# Side-chain replacements in a nanobody against a viral Rpb5-domain protein

The target is an RNA polymerase subunit H/Rpb5 C-terminal domain-containing protein from a viral metagenome, and the chain studied may be one domain of it. The site combines an N-terminal helix and a neighboring loop with helices, loops and strands from the C-terminal half.

Target sequence: MDSNNSYIKQLYTARNNIISYLKNNGYDCEEFDHFCIEEINIMKNTDELSFMVSNTLGEKCYIKYVIDESYKHNVLKKTNFPGIIYDIFVDPDKKVLGKKDTLLIITTNYSEDSMHQIIKSAWEIDNHFIVLFTLAHLQINILNHSYVPKHIKLTDDEKMEFLKTYNVNETQIPEISRFDPVARAICLKPNDVCKIIRYDKISFNNDYYRICVS

Starting binder, a 124-residue nanobody: QVQLVESGGGLVQAGDSLRVSCAGSGFTGGIIWMGWFRQAPGKEREFVASIFFNGNTNYADSVRGRFTISRDNAESMMYLQMNSLKPEDTAVYYCAAEELVVGPDGSVKFVKYWGQGTQVTVSS

Predicted structure:
Amino acid sequence: MDSNNSYIKQLYTARNNIISYLKNNGYDCEEFDHFCIEEINIMKNTDELSFMVSNTLGEKCYIKYVIDESYKHNVLKKTNFPGIIYDIFVDPDKKVLGKKDTLLIITTNYSEDSMHQIIKSAWEIDNHFIVLFTLAHLQINILNHSYVPKHIKLTDDEKMEFLKTYNVNETQIPEISRFDPVARAICLKPNDVCKIIRYDKISFNNDYYRICVS
Amino acid sequence: QVQLVESGGGLVQAGDSLRVSCAGSGFTGGIIWMGWFRQAPGKEREFVASIFFNGNTNYADSVRGRFTISRDNAESMMYLQMNSLKPEDTAVYYCAAEELVVGPDGSVKFVKYWGQGTQVTVSS
Repeated sequence: MDSNNSYIKQLYTARNNIISYLKNNGYDCEEFDHFCIEEINIMKNTDELSFMVSNTLGEKCYIKYVIDESYKHNVLKKTNFPGIIYDIFVDPDKKVLGKKDTLLIITTNYSEDSMHQIIKSAWEIDNHFIVLFTLAHLQINILNHSYVPKHIKLTDDEKMEFLKTYNVNETQIPEISRFDPVARAICLKPNDVCKIIRYDKISFNNDYYRICVS
Repeated sequence: QVQLVESGGGLVQAGDSLRVSCAGSGFTGGIIWMGWFRQAPGKEREFVASIFFNGNTNYADSVRGRFTISRDNAESMMYLQMNSLKPEDTAVYYCAAEELVVGPDGSVKFVKYWGQGTQVTVSS
């Protein structure tokens, strides 16, 4: 039970932080927020941790837990990840997400090269948008971290206004990787633009823009 | 830049205790966790114990109740107290850490670091 208690504390912390990101991103989390540690433990034991939220545009984010308390080996693998994607986006009996929606996976460990390649291919081939975090990644609140500047995802209209206002095209915008922890936390898709708000003593407001790339 | 340096390994008898240490330096962002992994000859590296920045700890089933991880945040030191050692605990013990790193260009990364390892040998 000592291992189980520490693991449950990690699940609890990760849930609070992922809810924080989802709220920042405009999702309605009322139904899934404010569970205590004991409730999280019950949900873990009954396989009820995964949940889905929606924003005011009806776009969905499905938070799927793919976790292993033992930490012995990667649970998310080349051999099972494509099946998970198929079940969620494609299978007529199981699909719950469409092309405007987001799959957010929380796992315990993963092979970065292998999993990122599958994530890239899912977007490039089928426009299936997937974000991946480990449980360990979610023990901190990335968006509230004191060293992390605020990143604001632009809407399509805001992006068009930015391009027009600054008389630039997309190839002139400095890049941010979709795998950047902040890009993941705010769910940047390739070609989304974010605004980075930084304070600079010379220019008391020193906003930067980045375009998301694979 | 970041260095993790293990110390305290050695040869002990079954039933003995041993404390290994990890000195960390050069961190620039927020440490998420520090921990210990081990690798016996011919086996895969396996998780032993970890401690998160908030003090929460994790242990592999094989060491629970025998090993205790602790951290001195002020000096970026981490310790593993290993009690009731068994021959099966014989391995190279690696210190590891993960950090949220913010680069000069504002980019953010999760970065993992590994030490070079310290040998622990438990004879029967």

Numbering runs sequentially along each chain, without an antibody scheme. All structures and effects on binding are computed, not measured.

Initially, the binder's CDR2 lies against target Ser6, Lys9, Gln10, Tyr71 and Gln139. CDR3 places Leu100, Val108 and Phe110 on a largely nonpolar surface around target Pro181. Each candidate derives from the best design so far, called the incumbent, and its replacements are carried forward only where stated.

## CDR3 near target Pro181

The first candidate carries p.Lys109Arg in CDR3. Relative to the starting design, it seems to leave predicted complex formation unaffected. Either side chain only grazes target Pro181, so exchanging one positive group for another probably alters little.

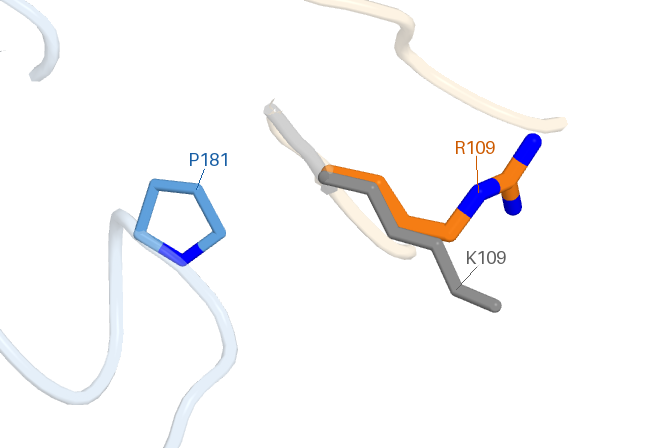
The p.Lys109Arg replacement beside target Pro181, with the old side chain gray, the new one orange and target residues blue. The close-ups each come from a single predicted structure, whose polar contacts are dashed; the discussion ignores those that don't recur across predictions.

Provided p.Leu100Ala is present, the binder's hold is expected to loosen greatly. Leucine rests against target Ile140, His145 and Pro181, whereas alanine merely brushes Ile140 and Ile142. Binder Val108 gains contact with target Ile142, but binder Phe110 and Arg64 lose target Phe133 and Ser3, respectively. A methyl group is apparently too small to cover this nonpolar patch.

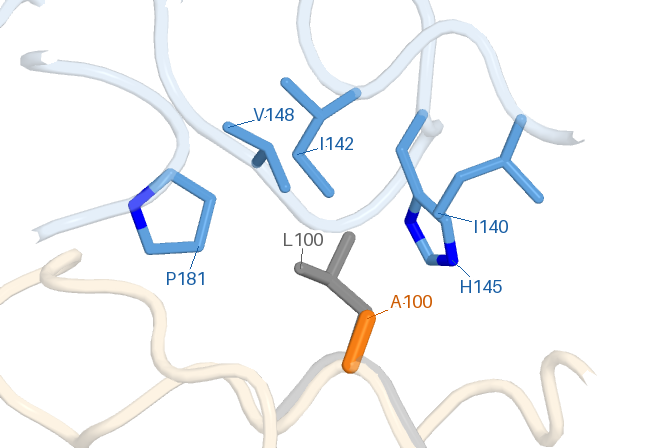
The p.Leu100Ala replacement among target Ile140, Ile142, His145 and Pro181.

## Contacts across the three CDRs

Once p.Ile32Leu and p.Trp33Tyr in CDR1 are introduced with p.Phe53Leu and p.Asn58Leu in CDR2, the modelled interaction weakens. Leu32 keeps target Ile140 and adds His137, while Tyr33 settles against target Ala136. However, Leu53 lacks the phenyl ring's contacts with target Gln139 and Ile140, and Leu58 gives up hydrogen bonds to target Gln10 and Tyr71, lying against Tyr7 and Tyr71. The lost aromatic packing is a plausible cost, although no replacement is isolated.

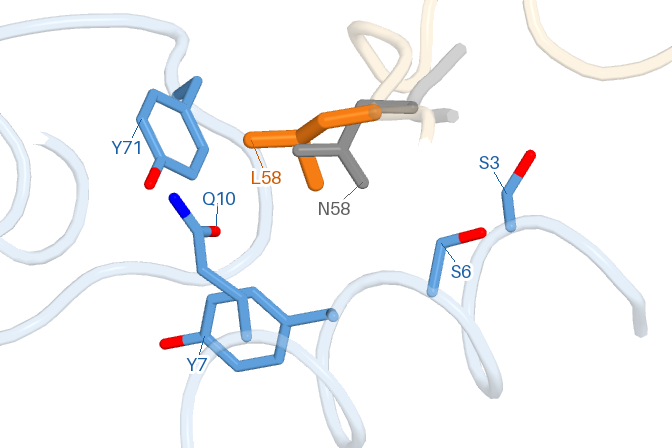
The p.Asn58Leu replacement with target Ser6, Tyr7, Gln10 and Tyr71.

The next candidate combines p.Thr28Val and p.Gly29Ser in CDR1 with p.Leu100Arg and p.Phe110Asp in CDR3. Relative to the incumbent, it is predicted to disfavor complex formation strongly. No reliable binding geometry emerges, so its contacts are unknown. Thr28 and Gly29 are peripheral in the incumbent, but Leu100 covers nonpolar surface and Phe110 nestles among target Phe133, His137, Ile142, Pro181 and Arg184. Burying charges at these two positions would probably be costly.

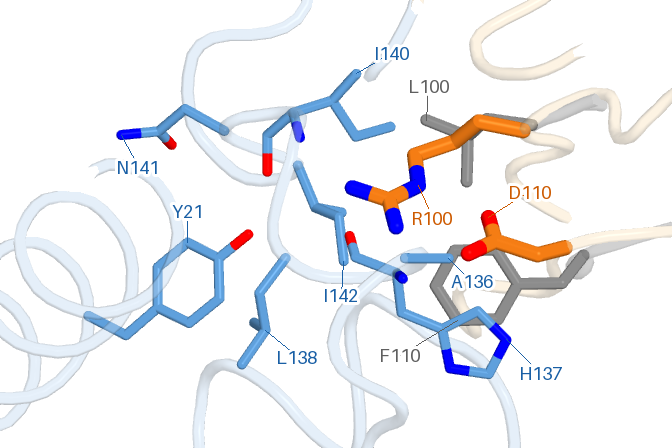
The p.Leu100Arg and p.Phe110Asp replacements, overlaid on the earlier pose, near target His137, Ile140 and Ile142.

Provided p.Asn58Leu is accompanied by p.Asp105Gly and p.Ser107Thr in CDR3, the predicted hold tightens. Leu58 trades asparagine's hydrogen bonds for broader packing against target Ser6, Tyr7 and Tyr71. Gly105 keeps the backbone hydrogen bond to target Arg210, which needs no side chain. Where Ser107 only skims target Asp180, threonine, with its extra methyl group, meets target Ile176.

Binder Asn56 also gains a hydrogen bond to the backbone of target Ser6, while binder Leu100 and Phe110 lose some packing. The new nonpolar contacts may outweigh those losses, but the credit belongs to the set. This candidate becomes the incumbent.

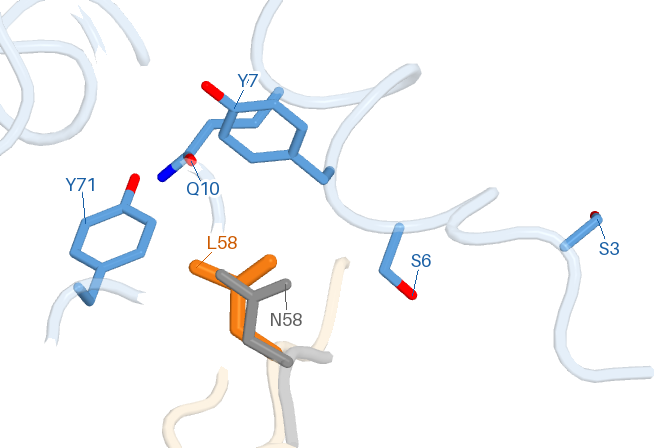
The p.Asn58Leu replacement beside target Ser6, Tyr7, Gln10 and Tyr71.

## CDR3 between target Ile140 and Asp180

Once p.Val108Ser is introduced, the computed interaction strengthens. Valine lies against target Val148, Pro181 and Val182 and bonds through its backbone to Asp180. Serine retains that bond and the Pro181 contact, and its hydroxyl also hydrogen-bonds to Asp180. Binder Leu100 recovers target Pro181, and Phe110 recovers target Phe133 and Arg184, although Phe53 leaves target Gln139. A small donor seems to satisfy the carboxylate while letting its neighbors settle. Ser108 is carried forward.

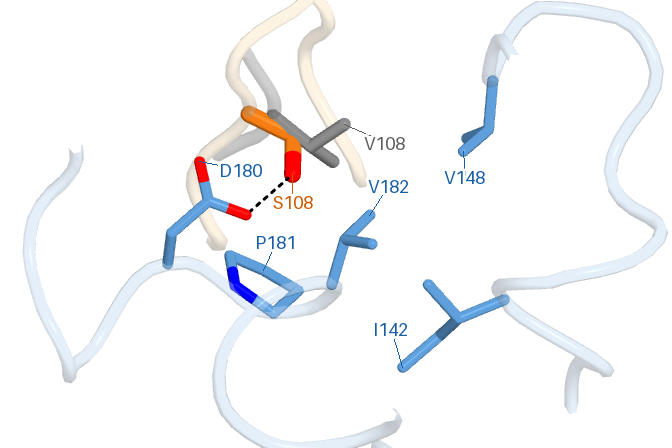
The p.Val108Ser replacement with target Val148, Asp180, Pro181 and Val182.

Relative to this incumbent, p.Leu100Thr seems to disfavor complex formation in the model. Threonine contacts target Ile142 in place of Ile140, His145 and Pro181, and binder Phe110 loses its own contact with Ile142. As with alanine, the shorter side chain probably cannot span the patch, and its hydroxyl finds no evident partner.

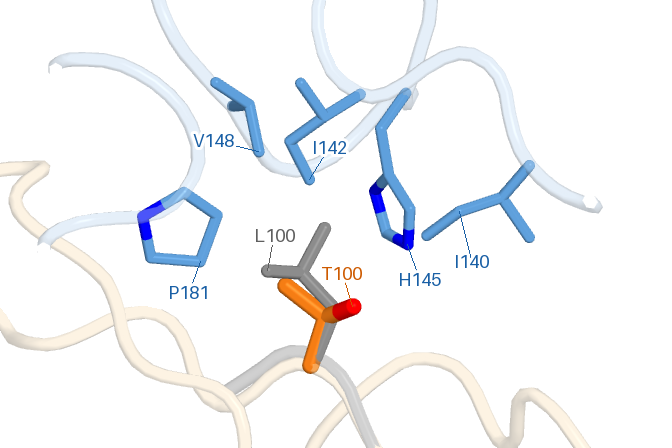
The p.Leu100Thr replacement among target Ile140, Ile142, His145 and Pro181.

## Around target Ala136 and Pro181

With p.Trp33Tyr alone in CDR1, the binder's grip is expected to hold about steady. Tryptophan makes only glancing contact with target Ala136, and tyrosine sits more fully against it. That small added contact apparently counts for little, and the incumbent stays.

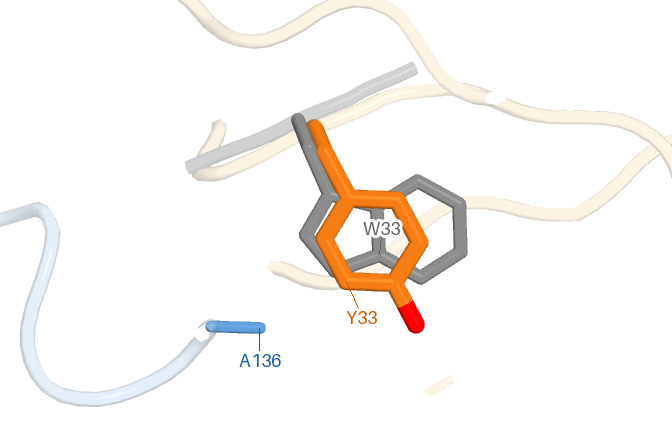
The p.Trp33Tyr replacement beside target Ala136.

Once p.Lys109Arg is introduced again, now next to Ser108, the predicted interaction persists essentially unaltered. Arginine, like lysine, only skims target Pro181, and its guanidinium group gains no partner on the target.

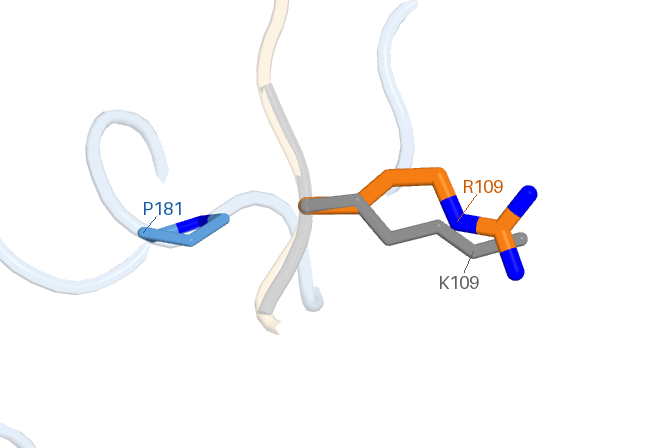
The p.Lys109Arg replacement next to target Pro181.

## The CDR2 and CDR3 surfaces

Another candidate spans all three loops with p.Gly29Arg, p.Phe52Leu, p.Asn56Asp and p.Phe110Ser. Relative to the incumbent, it is predicted to disfavor complex formation sharply, and it cannot be placed on the target with confidence. In the incumbent, Gly29 only brushes target Tyr147, Phe52 covers target Gln10, Ala136 and Gln139, and Asn56 bonds to target Ser6. Removing the rings at 52 and 110 plausibly strips packing from both sides of the interface, although the new charges may contribute.

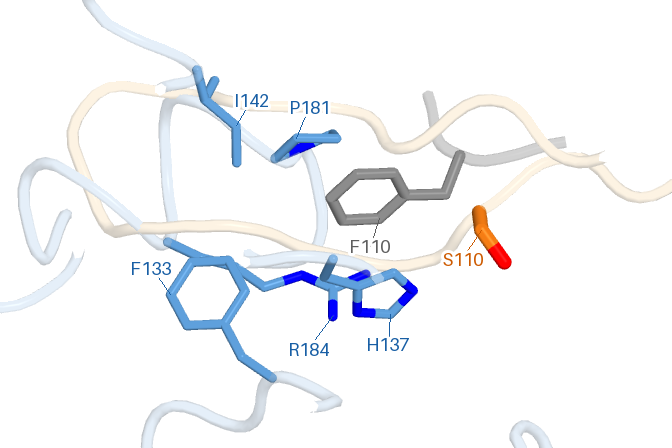
The p.Phe110Ser replacement, overlaid on the earlier pose, with target Phe133, His137, Ile142, Pro181 and Arg184.

Provided p.Asn56Thr, p.Gly105Pro and p.Ser108Asp are present, the modelled hold loosens greatly. The binder shifts on the target. Thr56 loses the bond to target Ser6, and Pro105 lies against target Tyr208 instead of bonding to Arg210. Asp108 leaves target Asp180 and Pro181 for a salt bridge with Arg198 and a backbone bond to Arg210, while binder Ile32 and Leu100 lose packing. Repulsion between Asp108 and target Asp180 may drive the shift, as may proline's rigidity. A new salt bridge evidently need not repay the contacts lost around it.

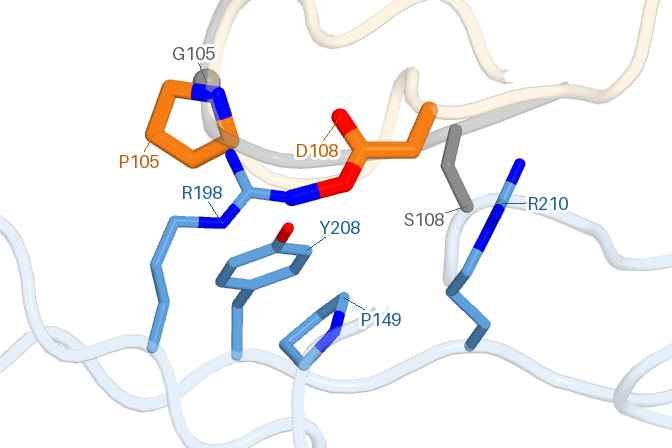
The p.Ser108Asp and p.Gly105Pro replacements near target Arg198, Tyr208 and Arg210, with the old binder overlaid on the new pose.

Once p.Ile32Val, p.Leu58Arg, p.Ser108Pro and p.Phe110Tyr are introduced, the computed interaction weakens severely. Val32 keeps target Ile140, and Arg58 hydrogen-bonds to target Gln10 and Tyr71 but leaves Ser6 and Tyr7. Pro108 swaps the bonds to target Asp180 for nonpolar contacts, and Tyr110 retains only target His137 and Pro181. Gains elsewhere, including a salt bridge from binder Lys109 to target Asp180, do not compensate. Disruption of CDR3 is a likely cause, though the four effects are not separated here.

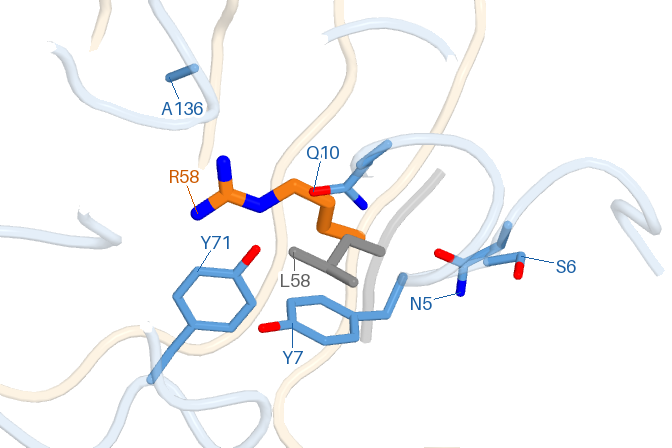
The p.Leu58Arg replacement with target Ser6, Tyr7, Gln10 and Tyr71.

## The rim of the interface

Relative to the incumbent, p.Asn54Thr in CDR2 seems to leave predicted complex formation unaffected. Neither residue makes lasting contact with the target, which probably explains the tolerance.

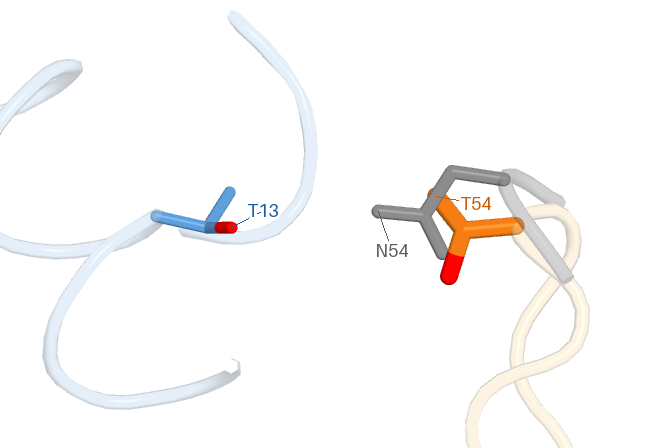
The p.Asn54Thr replacement with target Thr13.

Provided p.Ile31Leu in CDR1 is combined with p.Trp33Tyr, p.Asn54Thr and p.Lys109Arg, the hold is expected to tighten. Tyr33 rests against target Ala136 and now hydrogen-bonds to target Asn109. Positions 31 and 54 remain without steady contact, and binder Arg109 still only grazes target Pro181. Framework Phe37 and Phe47 gain contact with target His73, and binder Phe53 regains target Gln139.

Three of these replacements make little difference singly, and p.Ile31Leu is untested alone. The loops may settle differently when all are present, but the contacts do not identify which replacement is responsible. All four enter the incumbent.

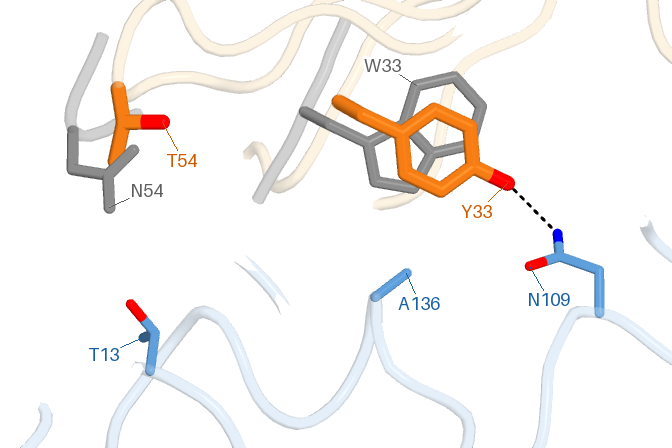
The p.Trp33Tyr and p.Asn54Thr replacements with target Thr13, Asn109 and Ala136.

## Binder position 58 and the CDR3 loop

Once p.Leu58Met, p.Phe110His and p.Lys112Leu are introduced, the predicted interaction weakens greatly, with no dependable arrangement of the complex. In the incumbent, Leu58 meets target Ser6, Tyr7, Gln10 and Tyr71, while Lys112 in CDR3 only brushes target Asn109 and Tyr110. Histidine is smaller and more polar than phenylalanine and may fit the pocket around binder position 110 poorly, but the other replacements cannot be excluded.

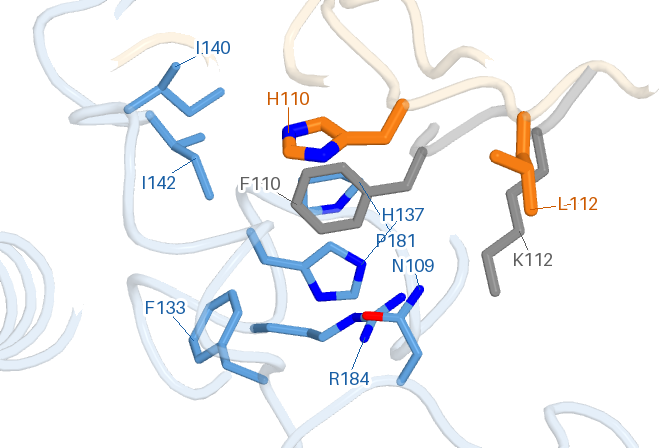
The p.Phe110His and p.Lys112Leu replacements, overlaid on the earlier pose, near target Asn109, Phe133, His137 and Pro181.

Relative to the incumbent, the combination of p.Leu58Gly, p.Gly105Met and p.Thr107Lys seems to disfavor modelled complex formation strongly. Gly58 keeps only a faint contact with target Ser6. Met105 preserves the backbone bond to target Arg210, but Lys107 loses threonine's packing against target Ile176 and Arg210. Hydrogen bonds from binder Tyr33 and Asp61 to target Asn109 and Ser70, respectively, also disappear. Lost packing at both 58 and 107 is a reasonable explanation.

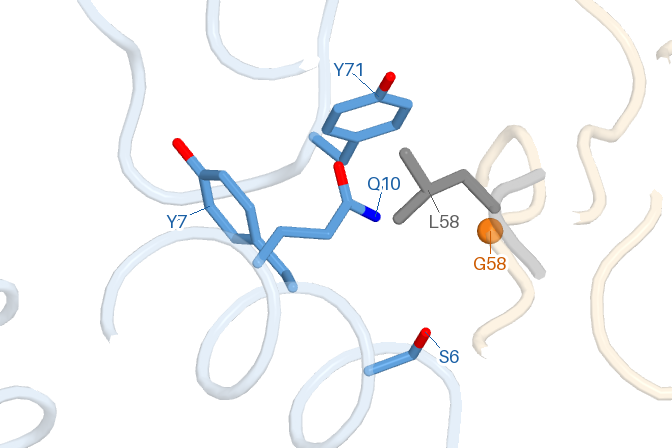
The p.Leu58Gly replacement with target Ser6, Tyr7, Gln10 and Tyr71.

With p.Ser108Pro alone, the binder's hold is predicted to loosen greatly. Proline has neither a hydroxyl nor a backbone amide hydrogen, and the bonds to target Asp180 vanish. Backbone bonds from binder Pro104 to target Arg198 and from Gly105 to target Arg210 go too. Proline contacts target Val148 and Val182 as valine does, so the cost probably lies in lost hydrogen bonding and altered loop shape. This replacement could also account for much of the loss in the earlier candidate containing it.

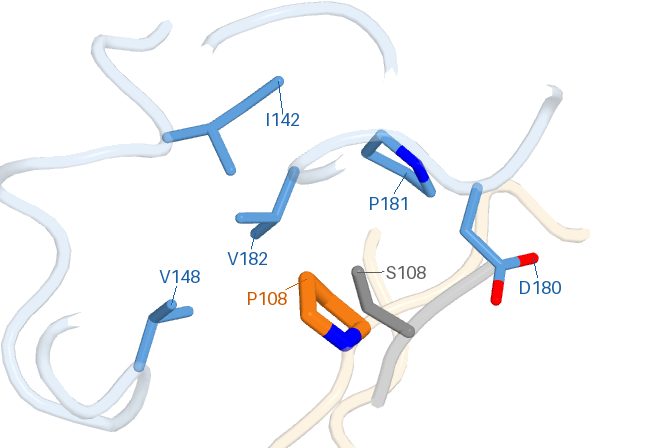
The p.Ser108Pro replacement with target Val148, Asp180, Pro181 and Val182.

## The interface as a whole

The best design carries p.Ile31Leu, p.Trp33Tyr, p.Asn54Thr, p.Asn58Leu, p.Asp105Gly, p.Ser107Thr, p.Val108Ser and p.Lys109Arg. It is predicted to bind far better than the starting nanobody, and its interface is modelled with confidence.

Final sequence: QVQLVESGGGLVQAGDSLRVSCAGSGFTGGLIYMGWFRQAPGKEREFVASIFFTGNTLYADSVRGRFTISRDNAESMMYLQMNSLKPEDTAVYYCAAEELVVGPGGTSRFVKYWGQGTQVTVSS

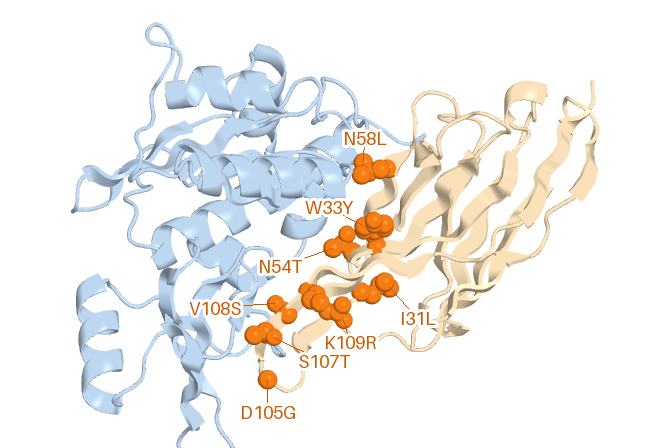
The final complex, with the target pale blue, the binder pale orange and side chains that differ from the start as orange spheres.

Against this target, the predictions favor a CDR3 that combines large nonpolar side chains with well-placed hydrogen bonds. Leu100 spans target Ile140, His145 and Pro181, and Phe110 fills the adjacent pocket, although its replacements are tested only in combinations. Position 108 does best with serine, which engages target Asp180 through both backbone and hydroxyl. Thr107 meets target Ile176, while the backbone at 104 and 105 bonds to target Arg198 and Arg210.

Across the interface, the favored design keeps aromatic rings at 52 and 53 near target Gln139. It also places Leu58 against target Tyr7 and Tyr71, and Tyr33 by target Asn109 and Ala136, both supported only as parts of combinations. Binder positions 54 and 109 tolerate conservative changes. The predictions argue directly against shortening Leu100 or putting proline at 108. More tentatively, they disfavor charge at 100, 108 or 110, polar substitutes for Phe110, and removal of the side chain at 58.